# Mutations in a minibinder against a Eubacteriales ADP-ribose pyrophosphatase

The target is ADP-ribose pyrophosphatase from Eubacteriales.

Target sequence: MDNYSLSVGVIVIKDSKVLLVKHNYGSANGKYLNPGGFLKDGELPEEAAVREVFEETGVKISPVGMIAVRCRSNEWYMVFKADYVEGEPCANTEENDEAVFMDIDEALSNPLVTDTAKTLIQTVLCGKVIPAVDCRKNRWMYSVDNMTCV

Starting binder sequence: SKYYRIIIVVIRDPDDDDPKKVNMEVTIEETDGGKTKVEVFKMRISKLQLAQVFAIVFMFLMAPPDNAEEAAKLIDELIALLKKFQQ

The two are predicted to dock like this:
């Protein structure tokens, strides 16, 4: 159980733009990707999404639901779609050089945007989400079914 | 026409002495020919266990809607996982 990382990623859509940060470290140095980071003790994944976006960009968001889970042997990465609430992007200079809302068409064609971010943006555009349906402080409810709506 | 609904409630108790754990309640409804069976699982789990539950739920969401065998298999896997987490 004990040697794993658990992190979140967030795709924030405002109008026709997506929130990206430009890393200033590591293998993604100089590249744009979606905000994200590791969960803290006592933190639900949706809470981590809100915190990480705010810490990295100053933008406040409202998570809509989950769009992906990536599972590797020691890594679990949960990705959320989120709505923009308020704030102008301003990078946290310790980890990122930039925070921007980039046009989605530009983000998908820009070679400086990571392949993972492009895939996640496309996943949001396809519309499959595990929705959060009745969420309050300290309580999150999700409902999924396989009924076909015709 | 058999179908399933999964309802997940995740609750963090602010008075809990272990910040690495959360309470989870999973309700699985199976409807077959107008008859509905309901099973409820309550547990106190780690965040990794929470992610494991959502991974199966995501696979259930992504399963083709006309593949009843795959849906049932994923529900059986979910139930097995939930029973393991209750122990």
């Amino acid at each position: 159980m004990d040697n794993y990382s658990l992190s979140v990623g967030v795709i924030v859509i405002k109008d026709s733009k997506v929130l990206l940060v430009k890393h200033n470290y590591g293998s993604a140095n100089g590249k744009y990707l979606n905000p994200g980071g590791f969960l803290k003790d006592g933190e639900l994944p949706e809470e981590a999404a809100v915190r990480e976006v705010f810490e990295e960009t100053g933008v406040k968001i409202s998570p809509v639901g989950m769009i992906a889970v990536r599972c590797r042997s020691n890594e679990w990465y949960m990705v959320f779609k989120a709505d923009y609430v308020e704030g102008e992007p301003c990078a946290n200079t310790e980890e990122n050089d930039e925070a921007v809302f980039m046009d989605i068409d530009e983000a998908l064609s820009n070679p400086l945007v990571t392949d993972t971010a492009k895939t996640l943006i496309q996943t949001v555009l396809c519309g499959k989400v595990i929705p959060a349906v009745d969420c309050r402080k300290n309580r999150w409810m999700y409902s999924v079914d396989n009924m076909t709506c015709v | 026409s058999k179908y399933y609904r999964i309802i997940i409630v995740v609750i963090r108790d602010p008075d809990d002495d272990d910040p690495k754990k959360v309470n989870m309640e999973v309700t699985i409804e199976e409807t077959d020919g107008g008859k509905t069976k309901v099973e409820v699982f309550k547990m106190r789990i780690s965040k990794l266990q929470l992610a494991q539950v959502f991974a199966i739920v995501f696979m259930f969401l992504m399963a083709p809607p006309d593949n009843a065998e795959e849906a049932a298999k994923l529900i059986d896997e979910l139930i097995a996982l939930l029973k393991k987490f209750q122990q």

All structures and effects on binding are computed rather than measured, and may be mistaken.

## The binder's helix, strand and adjoining loop

A55G, in the binder's first helix, is predicted to be deleterious relative to the starting design. Ala55 only grazes target Val69 and Trp76, and the variant cannot be placed reliably on the target. With so little contact at stake, the cost may come partly from glycine's tendency to loosen a helix.

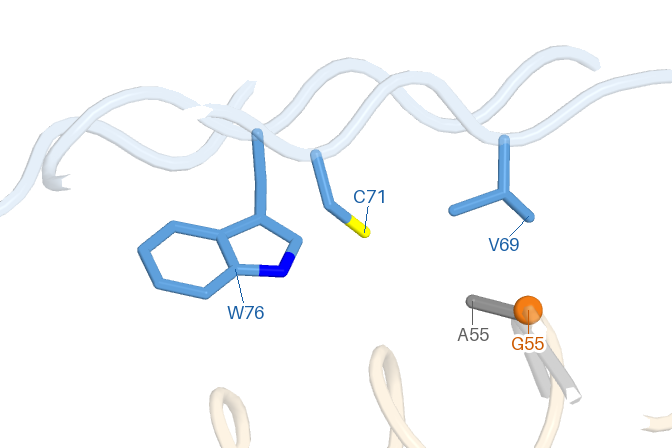
A55G is shown with the old side chain in gray, the new residue in orange and target Val69, Cys71 and Trp76 in blue. The close-ups each come from a single predicted structure, whose polar contacts are dashed; the description keeps to bonds found in a majority of the models.

With R12P, in the loop after the binder's first strand, predicted binding is much weaker. Arg12 forms a salt bridge with target Glu47 and hydrogen bonds to the backbone of target Gly42 and to target Asn138, the latter including a bond between backbones. The variant's pose is uncertain, but proline has neither a positive charge nor a backbone NH, so it probably cannot sustain this network.

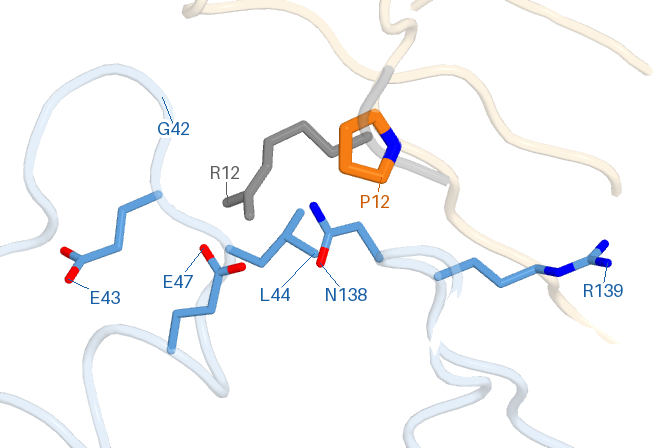
R12P is shown with target Gly42, Leu44, Glu47 and Asn138.

The strand mutation I6Y is predicted to destabilize the complex severely. Binder Ile6 hydrogen bonds to target Val144 through the backbone, as part of the pairing between a binder strand and a target strand. No dependable pose emerges for the variant. A large aromatic ring may not fit where the strands must lie close together.

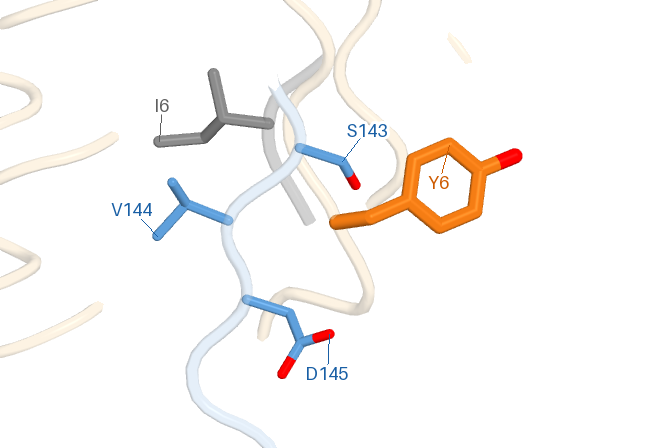
I6Y, overlaid on the earlier design's pose, is shown with target Ser143, Val144 and Asp145.

On the helix, F54L weakens predicted binding. Binder Phe54 rests against target Met66 and Tyr142, whose sulfur and aromatic ring are good partners for a phenyl group. The variant's contacts cannot be assigned with confidence, though the smaller leucine plausibly covers this surface less well. The starting design remains the running best.

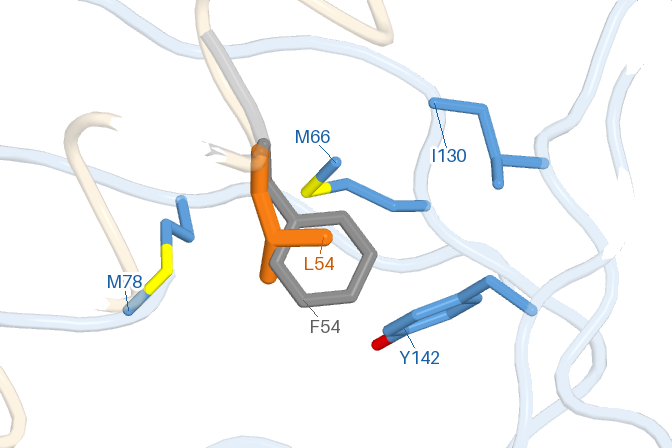
F54L is shown with target Met66, Met78, Ile130 and Tyr142.

## The C-terminal part of the helix

L61H is predicted to be strongly beneficial, and this variant becomes the running best. Binder Leu61 lies against target Val129, Ile130 and Val144, and histidine keeps the contacts with Ile130 and Val144. No new interaction appears, so the contacts do not explain the gain. One possibility is that this site suits a polar residue better than a wholly hydrophobic one.

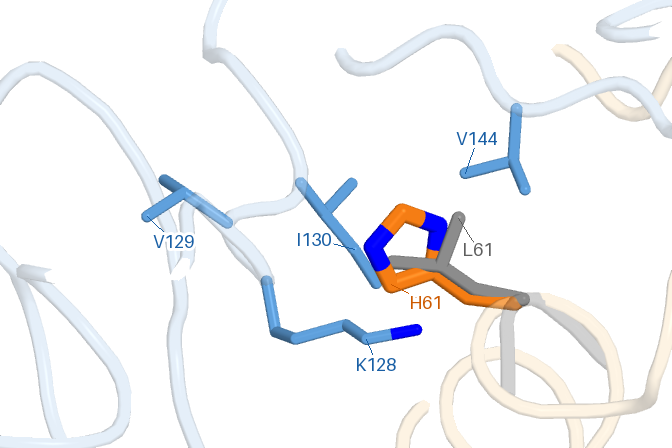
L61H is shown with target Lys128, Val129, Ile130 and Val144.

Added to L61H, the neighboring mutation M62N is predicted to destabilize the complex and is not kept. Binder Met62 leans on target Lys128, whereas asparagine only skims target Gly127 and Lys128. Farther away, binder Arg12 loses its contact with target Leu44 and a hydrogen bond to target Asn138. The long, nonpolar methionine may be the better match for the aliphatic stem of a lysine.

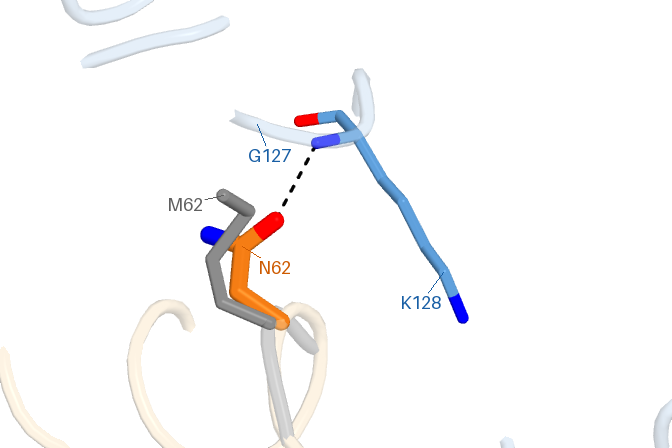
M62N is shown with target Gly127 and Lys128, with the old binder overlaid on the new pose.

Predicted binding is stronger with F58I, which joins L61H in the running best. Binder Phe58 contacts target Ile67, Ala68 and Ile130, and isoleucine retains these while also reaching target Met66. Binder His61 gains contact with target Val129, although binder Lys47 and Leu50 part from target Leu6 and Pro45, respectively. A branched aliphatic side chain seems to fit this hydrophobic patch better than a flat ring.

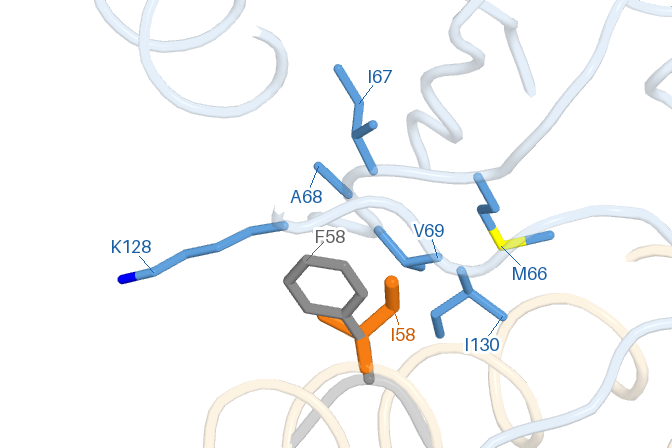
F58I is shown with target Met66, Ile67, Ala68 and Ile130.

## The paired strands and the flank of the helix

Y3L, early in the binder's strand, is predicted to be neutral, so the running best keeps Tyr3. The tyrosine sits against target Met147, and leucine touches both that residue and target Asn146. The aromatic ring and its hydroxyl appear dispensable, and the added contact brings no evident advantage.

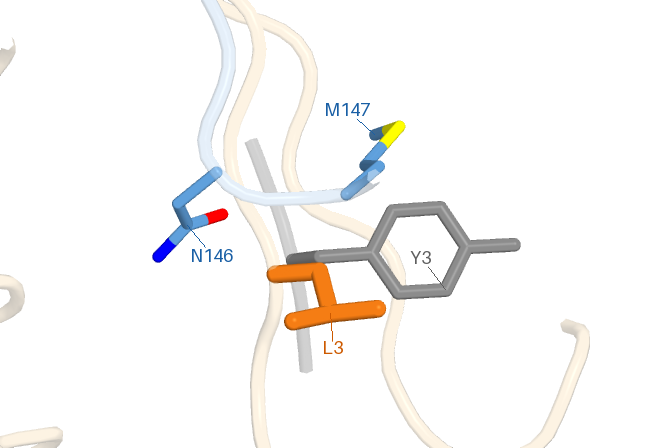
Y3L is shown with target Asn146 and Met147.

I6G is predicted to be highly deleterious. In the running best, binder Ile6 meets target Val144 with its side chain as well as its backbone hydrogen bond, while the glycine variant has no well-defined placement. Glycine removes that side chain and is a poor strand former. Together with I6Y, this suggests a need for a moderately sized, β-branched residue.

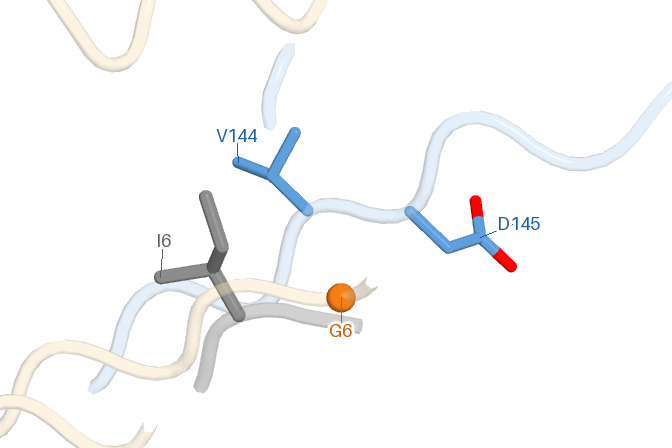
I6G is shown with target Val144 and Asp145.

The helix mutation F60M makes predicted binding much weaker. Binder Phe60 spreads across target Val144, Asp145 and Asn146, but methionine only brushes Asn146. Binder Tyr4 also loses a hydrogen bond from its backbone to target Asn146, and binder Leu50 and Phe54 lose contact with target Met78.

The variant does gain a salt bridge from binder Arg5 to target Asp145, and contacts from binder Leu50 and Ile58 to target Pro45 and Val69, respectively. These evidently do not compensate. The broad, rigid ring may brace this end of the strand pairing in a way that a flexible chain cannot.

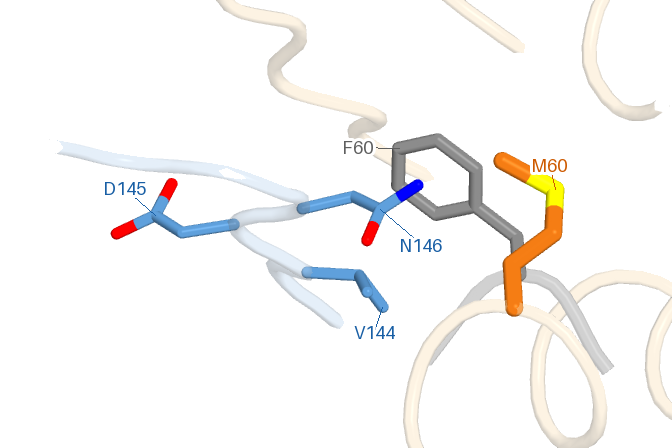
F60M is shown with target Val144, Asp145 and Asn146.

L50E, earlier in the helix, is predicted to destabilize the complex greatly. Binder Leu50 touches target Met78, whereas glutamate brings a negative charge close to target Glu46. Contacts between binder Lys20 and target Asp41, and between binder Phe54 and target Met78, also disappear. Charge repulsion is a likely cause, perhaps compounded by the cost of placing a carboxylate beside a nonpolar surface.

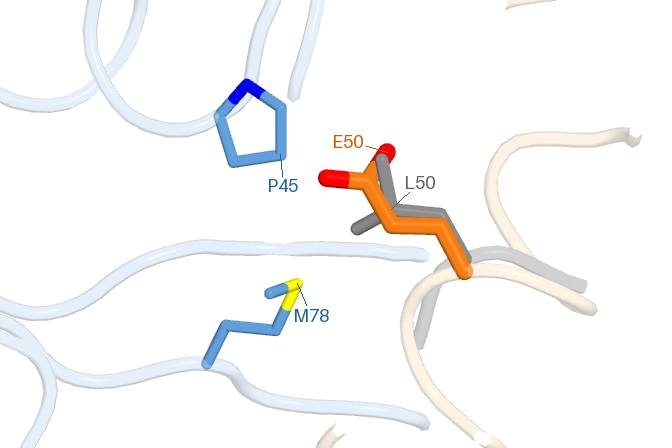
L50E is shown with target Pro45 and Met78.

Back on the strand, R5T is predicted to be strongly deleterious. Binder Arg5 hydrogen bonds to target Ser143 and lies along target Asp145. Threonine preserves the contact with Asp145 but not the hydrogen bond, and binder Leu50 shifts from target Met78 to Pro45. Although threonine generally suits strands, it probably lacks the reach and positive charge that suit this polar, acidic stretch.

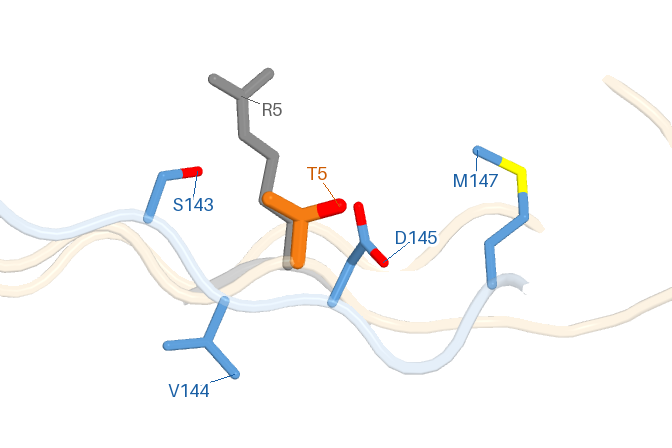
R5T is shown with target Ser143, Val144, Asp145 and Met147.

With R5L at the same position, predicted binding is far weaker than for the running best. Leucine makes only glancing contact with target Ser143, Val144 and Asp145, and its side chain cannot replace the arginine's hydrogen bond. Neither a short polar residue nor a hydrophobic one substitutes for Arg5, which points to a preference for a long, cationic donor.

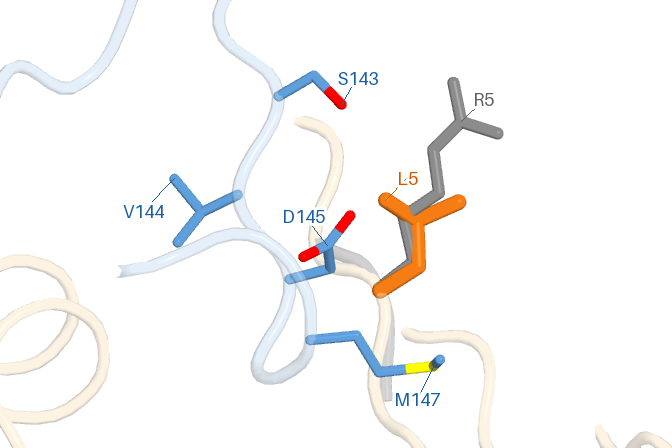
R5L is shown with target Ser143, Val144, Asp145 and Met147.

## The surface around target Trp76

The helix mutation Q52M leaves predicted binding essentially unchanged and is not carried forward. Glutamine and methionine both lie against target Trp76. Binder Lys47 regains contact with target Leu6, while binder Ile58 loses target Ala68. The old and new side chains are similar in length, so covering the indole ring may matter more here than polarity.

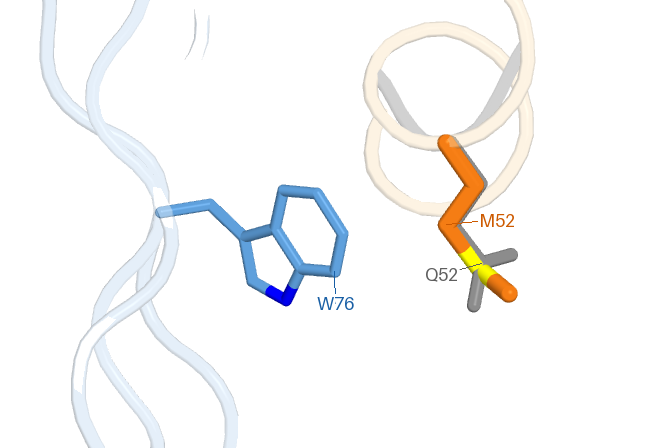
Q52M is shown with target Trp76.

A51F is predicted to stabilize the complex, and the running best now carries it along with F58I and L61H. Binder Ala51 contacts target Trp76 and Met78. Phenylalanine keeps these partners and extends to target Leu6, Leu39, Pro45 and Tyr77.

Elsewhere, binder Ile58 gains target Val69, while binder Lys20 and Leu50 separate from target Asp41 and Met78, respectively. The ring appears to fill a hydrophobic pocket that alanine leaves largely empty. Because Leu50 can lose its contact here, the penalty for L50E probably owes more to the added charge than to lost packing.

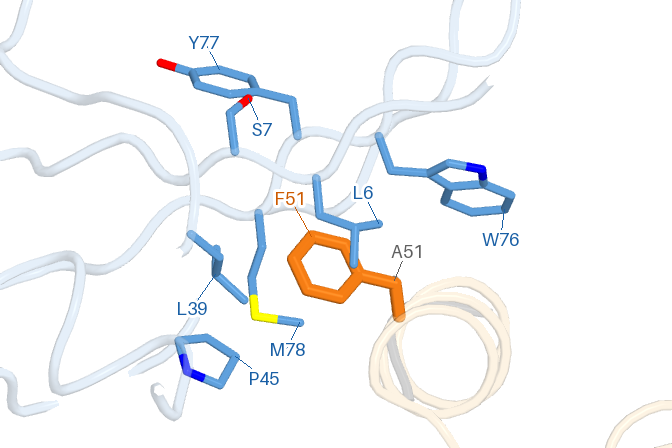
A51F is shown with target Leu6, Leu39, Pro45, Trp76, Tyr77 and Met78.

## Strand side chains and the end of the helix

I11E is predicted to be neutral, and the running best is unchanged. Binder Ile11, at the end of the strand, makes marginal contact with target Asn138 and Arg139. Glutamate sits more fully against Arg139, but no salt bridge is seen despite the opposite charges. Binder Arg12 meanwhile loses contact with target Leu44, which may offset any gain.

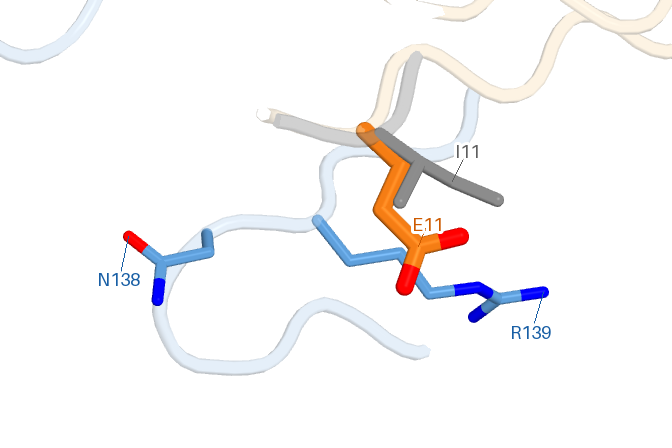
I11E is shown with target Asn138 and Arg139.

Predicted binding is about the same with I6V, so the binder retains Ile6. Valine maintains the backbone hydrogen bond to target Val144 but gives up the side-chain contact. Binder Lys20 recovers target Asp41, and binder His61 loses target Val129. Unlike tyrosine and glycine, valine shares isoleucine's compact, β-branched shape, which suggests that supporting the strand matters more than touching Val144 with the side chain.

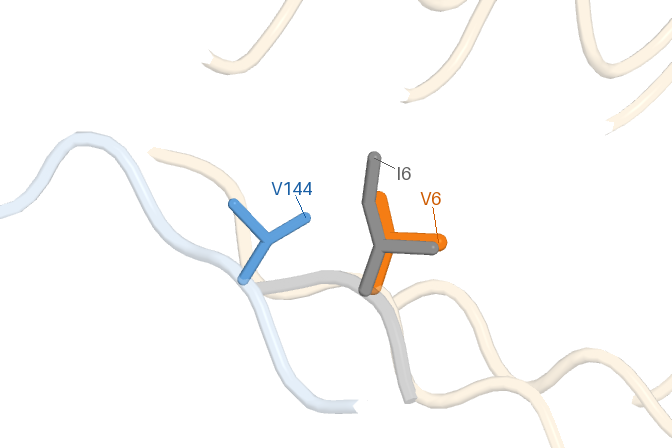
I6V is shown with target Val144.

H61S, on the helix, is predicted to be neutral and is not adopted. In the running best, binder His61 contacts target Lys128, Val129, Ile130 and Val144 and hydrogen bonds to the backbone of Val129. Serine touches only Ile130, so the histidine's extra interactions seem to contribute little. The earlier gain from L61H may reflect the replacement of leucine by a polar residue more than anything specific to imidazole.

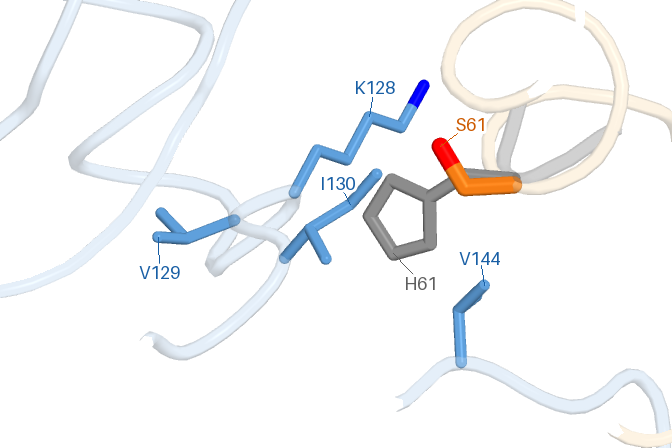
H61S is shown with target Lys128, Val129, Ile130 and Val144.

Y3R is predicted neither to stabilize nor to destabilize the complex appreciably, and the binder keeps Tyr3. Arginine rests on target Met147 as tyrosine does, and binder Lys20 and Pro65 gain contacts with target Asp41 and Cys149, respectively. Binder Arg5 exchanges its hydrogen bond to target Ser143 for a salt bridge with target Asp145, which suggests that either polar partner can serve.

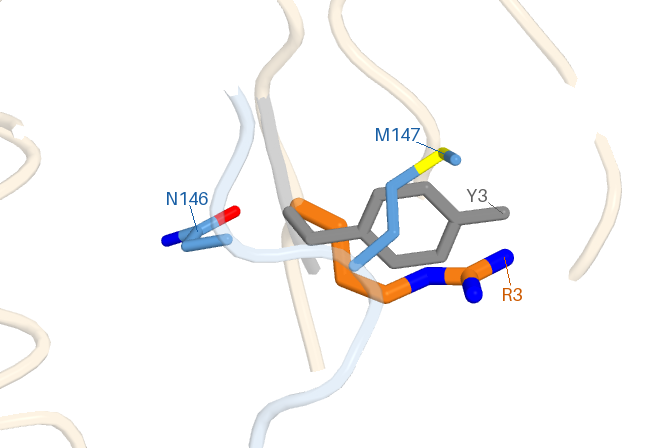
Y3R is shown with target Asn146 and Met147.

## The interface as a whole

The best design overall carries A51F, F58I and L61H. Its predicted binding is much stronger than that of the starting design, and its interface is modelled with confidence.

Final binder sequence: SKYYRIIIVVIRDPDDDDPKKVNMEVTIEETDGGKTKVEVFKMRISKLQLFQVFAIVIMFHMAPPDNAEEAAKLIDELIALLKKFQQ

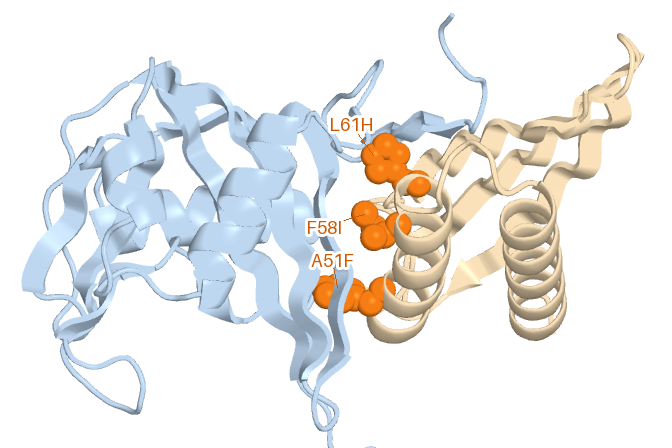
The final complex is shown with the target in pale blue, the binder in pale orange and the side chains changed by A51F, F58I and L61H as orange spheres.

The predictions favor a binder that pairs a strand with the target, using the backbones of binder Tyr4, Ile6, Ile8 and Val10 to hydrogen bond with target Asn146, Val144, Tyr142 and Trp140. They favor isoleucine or valine at binder position 6, arginine at position 5 beside target Ser143 and Asp145, and arginine at position 12 beside target Glu47, although only proline is compared there. Binder positions 3 and 11 tolerate the substitutions tried.

On the binder's helix, the predictions favor hydrophobic side chains matched in shape to each site. These are phenylalanine at 51 for the pocket by target Trp76 and Met78, phenylalanine at 54 and 60, isoleucine at 58 for the patch around target Ile67, and methionine at 62. Binder position 61 does better with a polar residue such as histidine or serine, and position 52 accepts glutamine or methionine.

The changes predicted to weaken binding, and so best avoided in the binder, are glycine at 6 or 55, tyrosine at 6, proline at 12, threonine or leucine at 5, leucine at 54, methionine at 60, asparagine at 62, and a negative charge at 50 near target Glu46.